# Mutational analysis of a minibinder against a SoxZ domain-containing protein

Target sequence: MATTALQIPVRLTIAGAMRPNNEVEVRLMLGHDMETGFRHDSSGVRVAKNILETITVTLNQTLIFEATLGTGMAANPMLFFPLTLPPGGGTLTVTWIDDQGRSGSTRKLLVVE

Starting binder sequence: DRMEEISRLPYLTIKKALELNKDEKIKEIVVQVEGLKVKYFVDQSDKVRSIPRYSFELPGFLFELEIEYL

Folding the sequences together gives this model.
């Protein structure tokens, strides 16, 4: 009997030149319904609450960004943060945890020229 | 879209805070607006000198900004 895993679509894009010490814009999009627990479906059945609660981003194991989401967040949350690119780049790791303790992660290699 | 605007506000706030405090040592910036609270980490030090908080009223929403200085 198991799983605490939550697999969701994640899109991470970066706007700006990928050069050492340049500040770029990171855009993070997570595909998730963000159900508040107040909605009823077309059959009149209440849809159970399920939201992403915590999104964490590290770069080379250093915490750089954290978002805490509440029931006011719409479906498919989008998050933005700046990032100054370290020489040599590194690995961005995005971790998410929902309100039931399910979690997942994804990684993106940053290639800095 | 209101939610997309809210999602970008922390980003713009963080950038402005960094620009206005380029001569200061910042540890962390926290922005809270409606159902979103973000923390942007600049320094991993355990020391904190001061933590001023600011509240802003913008068209259509209110948000808070907290900057932790070293």
């Amino acid at each position: 009997m198991a799983t605490t895993a939550l697999q969701i679509p994640v899109r991470l894009t970066i706007a700006g030149a990928m050069r050492p010490n340049n500040e770029v814009e990171v855009r993070l999009m997570l595909g998730h319904d963000m159900e508040t627990g107040f909605r009823h479906d077309s059959s009149g059945v209440r849809v159970a609450k399920n939201i992403l609660e915590t999104i964490t981003v590290t770069l080379n194991q250093t915490l750089i960004f954290e978002a805490t989401l509440g029931t006011g967040m719409a479906a498919n949350p989008m998050l933005f943060f700046p990032l100054t690119l370290p020489p040599g780049g590194g690995t961005l790791t995005v971790t998410w945890i929902d309100d039931q303790g399910r979690s997942g992660s994804t990684r993106k290699l940053l290639v800095v020229e | 879209d209101r939610m997309e605007e809210i999602s970008r506000l922390p980003y713009l706030t963080i950038k402005k805070a960094l620009e206005l405090n380029k001569d200061e040592k910042i540890k962390e910036i926290v922005v809270q607006v409606e159902g979103l609270k973000v923390k942007y980490f600049v320094d991993q030090s355990d020391k904190v000198r001061s933590i001023p908080r600011y509240s802003f009223e913008l068209p259509g929403f209110l948000f808070e900004l907290e900057i932790e200085y070293l």

The target is a sulphur oxidation protein SoxZ domain-containing protein from unclassified Limnohabitans, and the site consists mostly of β-strands. Strand 2 of the 70-residue binder pairs with the backbone of target Ile64, Glu66 and Thr68. Binder helix 1 lies across target Phe80, Phe81 and Pro82 and forms salt bridges with target Glu23 and Glu25.

All structures and binding effects described here are predicted, not measured. Each candidate is built on, and compared with, the best design so far, called the incumbent. Residues belong to the binder unless assigned to the target.

## Candidate 1: K15A, Q44K

The predicted verdict on K15A with Q44K is a severely impaired binder. In the incumbent, helix residue Lys15 pairs with target Glu23 and touches target Pro82, while loop residue Gln44 hydrogen-bonds to the backbone of target Leu63. Alanine cannot keep the salt bridge, but the candidate has no reliable pose, and either mutation could be responsible.

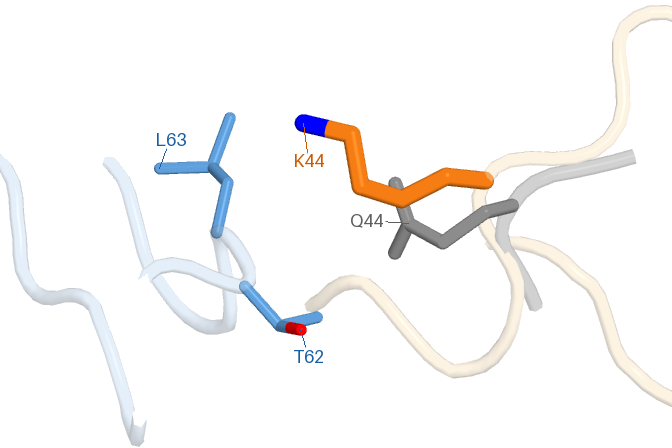
Q44K near target Thr62 and Leu63, with the old side chain gray, the new one orange and target residues blue. Here and below, any dashes link polar atoms that lie close in one sampled model; only those that persist from model to model count as bonds in the text.

## Candidate 2: M3F, K37M, P52R

After M3F, K37M and P52R, the binder is predicted to hold the target more tightly than the incumbent does. Met37 in strand 2 retains lysine's backbone hydrogen bond with target Thr68. Helix position 3 loses its contact with target Ala74, and position 52 in strand 3 has no stable partner before or after. These contacts do not explain the gain. All three mutations are carried forward.

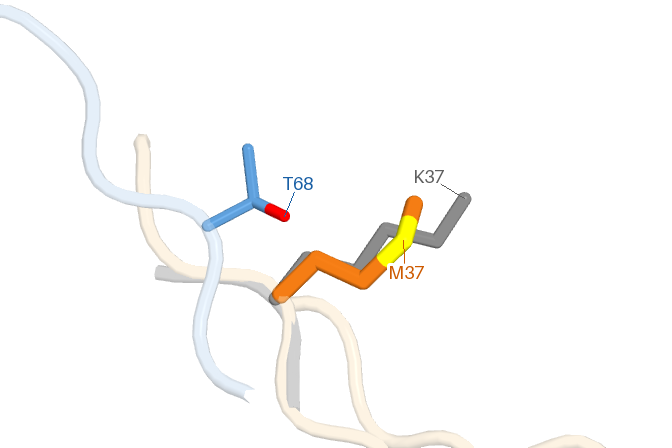
K37M beside target Thr68.

## Candidate 3: L36Q, K39R

The L36Q, K39R variant gives approximate parity in predicted affinity and is not retained. In strand 2, Leu36 rests against target Leu69, Met73 and Leu79, whereas glutamine keeps only the methionine contact. Arg39 adds a salt bridge to the existing backbone bond with target Glu66, possibly offsetting the lost hydrophobic packing.

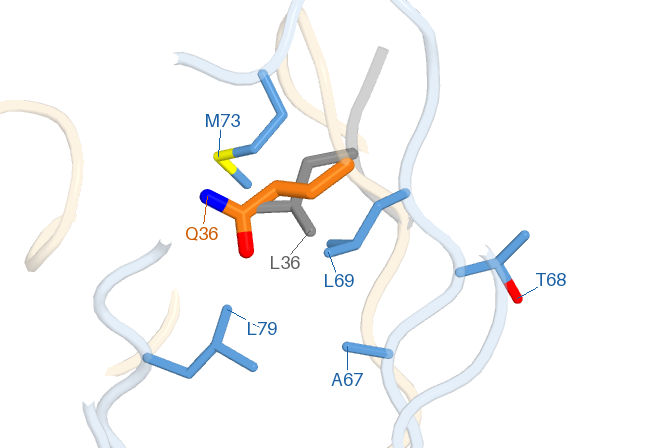
L36Q with target Leu69, Met73 and Leu79.

## Candidate 4: L18V, V38E

The L18V, V38E form is predicted to grip the target far less tightly. Leu18 in the helix only grazes the target, but Val38 in strand 2 sits against target Phe65 and Ala67. No dependable pose emerges. Burying a carboxylate on that nonpolar patch is the likelier cause, although the mutations are not separated.

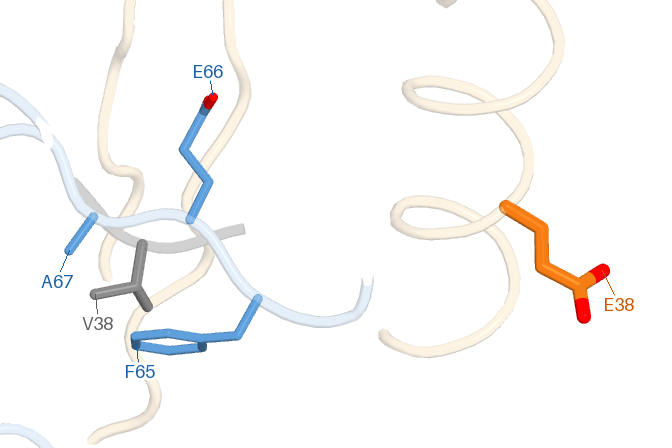
V38E overlaid on the incumbent's pose, with target Phe65, Glu66 and Ala67.

## Candidate 5: E4R, K15R, Y40F

With E4R, K15R and Y40F, computed affinity holds roughly steady, and the incumbent stays. Arg15 preserves the salt bridge with target Glu23, while helix position 4 still has no stable contact. In strand 2, Phe40 remains against target Pro82 but lacks tyrosine's hydrogen bond to that residue's backbone and its contact with target Phe81. The hydroxyl appears dispensable in this combination.

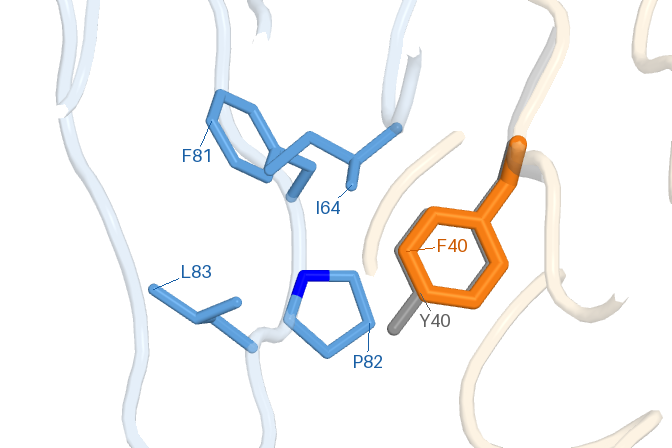
Y40F among target Ile64, Phe81, Pro82 and Leu83.

## Candidate 6: Y11K, F41Y

For Y11K with F41Y, the prediction is an impaired binder. Tyr11 in the helix spans target Glu25, Phe80, Phe81 and Pro82; lysine gains a salt bridge to the glutamate but loses the proline. Tyr41 in strand 2 keeps the backbone bond with target Ile64 but no longer touches target Glu66. Lost packing at either position may outweigh the new charge pair.

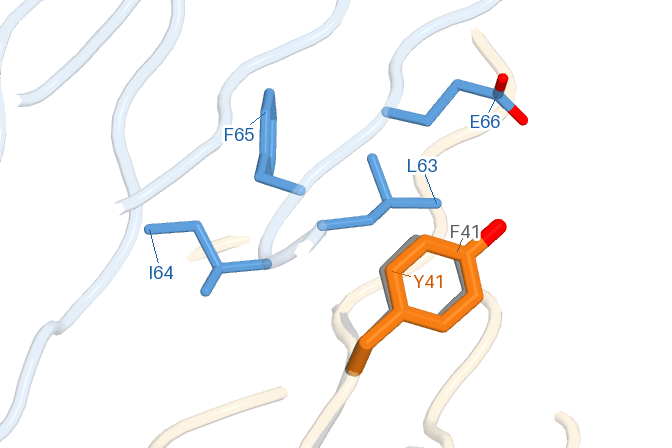
F41Y against target Leu63, Ile64, Phe65 and Glu66.

## Candidate 7: M37E, S55A

After M37E and S55A, the binder is expected to hold on far more loosely than the incumbent. Met37 bonds to target Thr68 through its backbone, which glutamate could also do, and Ser55 in strand 3 has no persistent target contact. The candidate cannot be placed confidently, and the earlier contacts leave the loss unexplained.

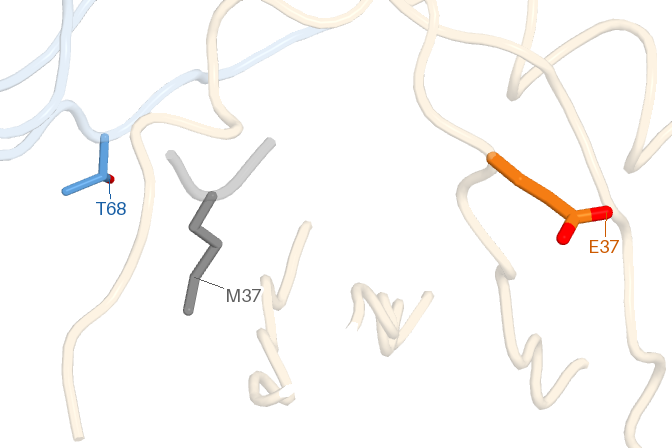
M37E superimposed on the incumbent's pose beside target Thr68.

## Candidate 8: M37E, D43S

The M37E, D43S variant shows a large loss of predicted affinity. Loop residue Asp43 has no stable target partner in the incumbent, and again no trustworthy pose results. M37E is shared with the previous candidate, but neither tests it alone.

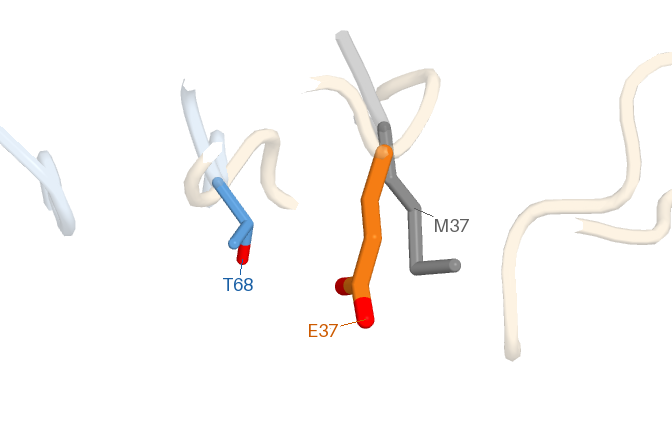
M37E and target Thr68, with the candidate laid onto the incumbent's pose.

## Candidate 9: E4Y, L36H

The E4Y, L36H form grips about as tightly as the incumbent in the prediction and is set aside. Tyr4 reaches target Met78 and Phe80, where glutamate had no lasting contact. His36 keeps target Leu69 and Met73 but loses target Leu79. The packing changes may cancel, or both may matter little.

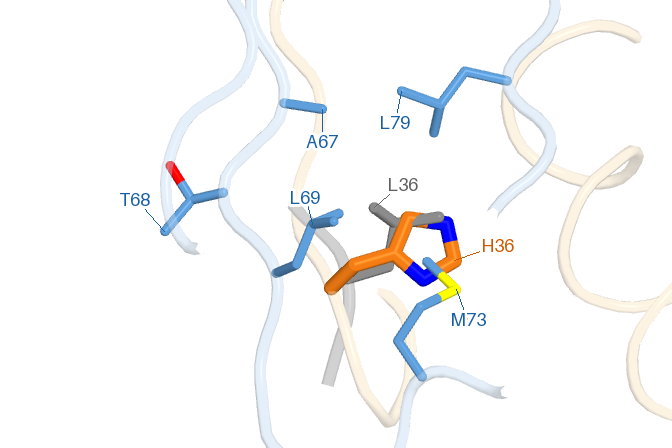
L36H with target Leu69, Met73 and Leu79.

## Candidate 10: S7A, M37E

When S7A and M37E are introduced, predicted affinity is essentially unchanged, and the incumbent remains. Ala7 in the helix, like serine, only brushes target Met78 and Phe80. Glu37 keeps the backbone bond with target Thr68, although Leu36 loses target Leu79 and Val38 loses target Ala67. Glutamate at position 37 is therefore tolerated in some combinations.

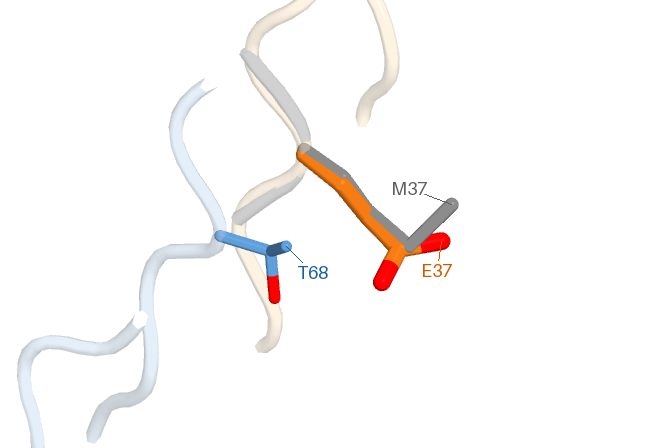
M37E next to target Thr68.

## Candidate 11: E24K, M37E, Q44N

The computed verdict on E24K, M37E and Q44N is a roughly equivalent binder, which is not adopted. Glu37 again pairs with target Thr68, and loop position 24 has no steady partner as either residue. The shorter Asn44 gives up glutamine's packing against target Thr62 and hydrogen bond to target Leu63, at no evident net cost.

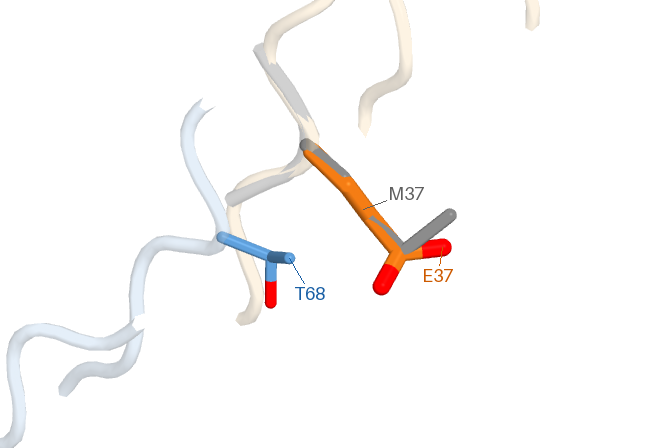
M37E shown with target Thr68.

## Candidate 12: L36F, Q44T

After L36F and Q44T, the modelled hold on the target is looser than the incumbent's. Phe36 meets the same target residues as leucine, while Thr44 only skims target Thr62 and Leu63. Asn44 loses the same contacts without an overall penalty, so aromatic bulk at 36 or β-branching at 44 may be responsible; the contacts do not decide.

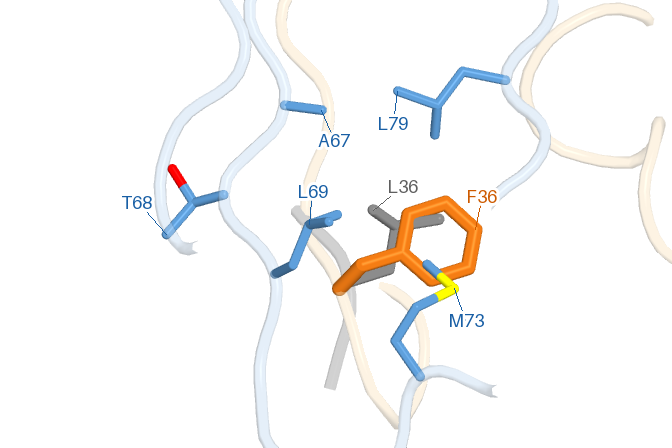
L36F against target Leu69, Met73 and Leu79.

## Candidate 13: D23N, L36M

The D23N, L36M variant is near parity in predicted affinity and is not kept. Loop position 23 forms no stable target contact either way. Met36 retains leucine's contacts with target Leu69 and Met73 but not with target Leu79, again suggesting that this last contact is optional.

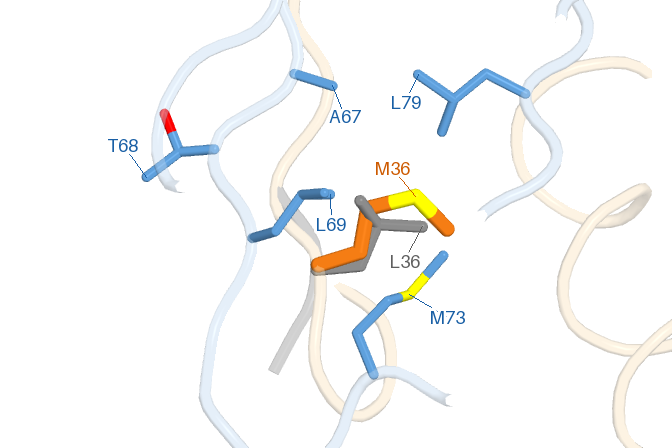
L36M near target Leu69, Met73 and Leu79.

## Candidate 14: E57I, P59G

The E57I, P59G form is predicted to grip the target more tightly and becomes the incumbent. Neither position engages the target steadily before or after, and Leu36 loses target Leu79, so the contacts do not account for the gain. Isoleucine may stabilize strand 3, or glycine may relax the following loop.

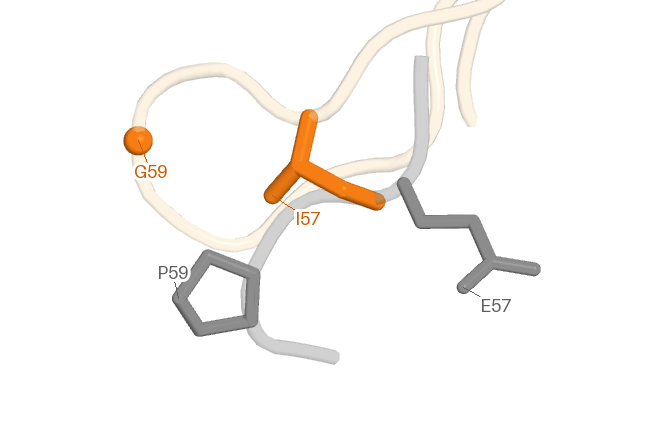
E57I and P59G, with no target residue close enough to draw.

## Candidate 15: E4Y, Y11T

With E4Y and Y11T, predicted affinity falls. In the current incumbent, Glu4 forms a salt bridge with target Arg27; tyrosine forfeits it and merely grazes target Phe80. Thr11 hydrogen-bonds to the backbone of target Phe80 but loses the ring's contacts with target Glu25 and Pro82. Lys15 also switches from target Glu23 to Glu25. Both position 11 replacements lose the proline contact, suggesting that it matters, though neither is isolated.

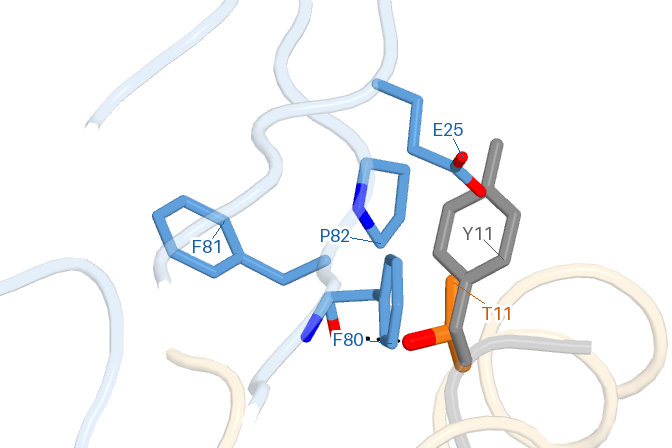
Y11T with target Glu25, Phe80, Phe81 and Pro82.

## Candidate 16: S7A, S50E

For S7A with S50E, the predicted verdict is an improved binder, and both mutations are carried forward. Ala7 settles against target Met78, which serine only brushed, while position 50 in strand 3 remains without a stable contact. Glu4 gains packing against target Phe80, and Met37 against target Thr68. Alanine suits a helix facing a nonpolar surface, but S7A brings no net gain alongside M37E, so it cannot take sole credit.

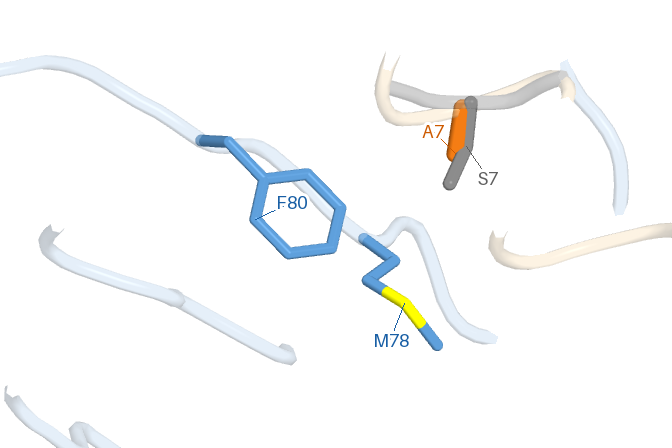
S7A facing target Met78 and Phe80.

## Candidate 17: E4W, K39L

After E4W and K39L, the binder is predicted to hold on much more loosely than the incumbent. Trp4 loses glutamate's salt bridge with target Arg27 and its packing against target Met78 and Phe80. Arg8 now lies close to target Arg27, which suggests uncompensated repulsion. Leu39 keeps the backbone bond with target Glu66 and packs against it, but removing a positive charge beside that acid may also contribute.

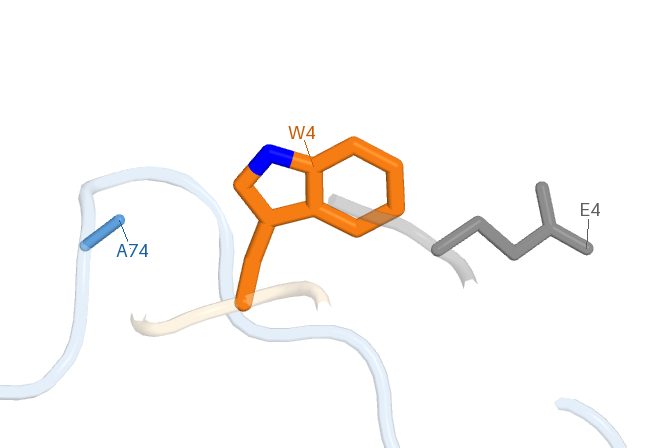
E4W with target Ala74, the incumbent being laid onto the candidate's pose.

## Final design

Candidate 16 is the best overall, with far better predicted binding than the start and a confidently modelled interface. It carries M3F, S7A, K37M, S50E, P52R, E57I and P59G.

Final binder sequence: DRFEEIARLPYLTIKKALELNKDEKIKEIVVQVEGLMVKYFVDQSDKVREIRRYSFILGGFLFELEIEYL

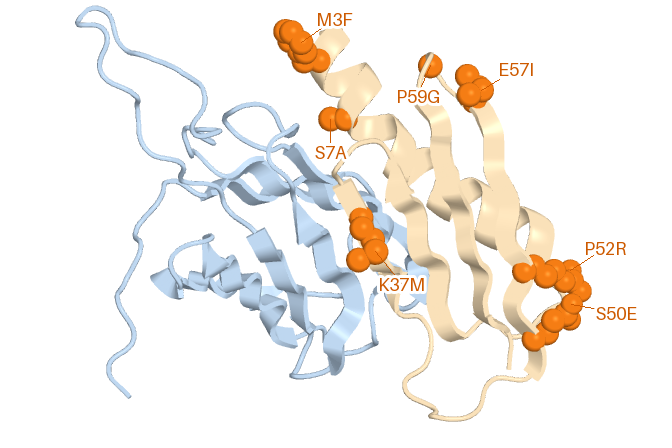
The final complex, with the target pale blue, the binder pale orange and side chains that differ from the start as orange spheres.

## What the target wants from a binder

The predictions favor a strand whose positions 37, 39 and 41 pair with the backbone of target Thr68, Glu66 and Ile64. Nonpolar Val38 and Phe41 cover the surface around target Phe65, an aromatic residue at 40 meets target Pro82, and Gln44 bonds to target Leu63. Leucine suits position 36, although glutamine, histidine and methionine appear tolerable.

On the helix, they favor Tyr11 across target Phe80 to Pro82, a small residue at 7, and complementary charges: Glu4 for target Arg27, Arg8 for target Glu25, and lysine or arginine at 15 for target Glu23. Positions outside the interface can also improve predicted binding.

Because every candidate combines mutations, the liabilities are inferred. The predictions argue against a charge at 38, losing the ring at 11 or the positive charge at 15, and pairing E4W with K39L or L36F with Q44T. Glutamate at 37 is risky, accompanying either parity or a large predicted loss.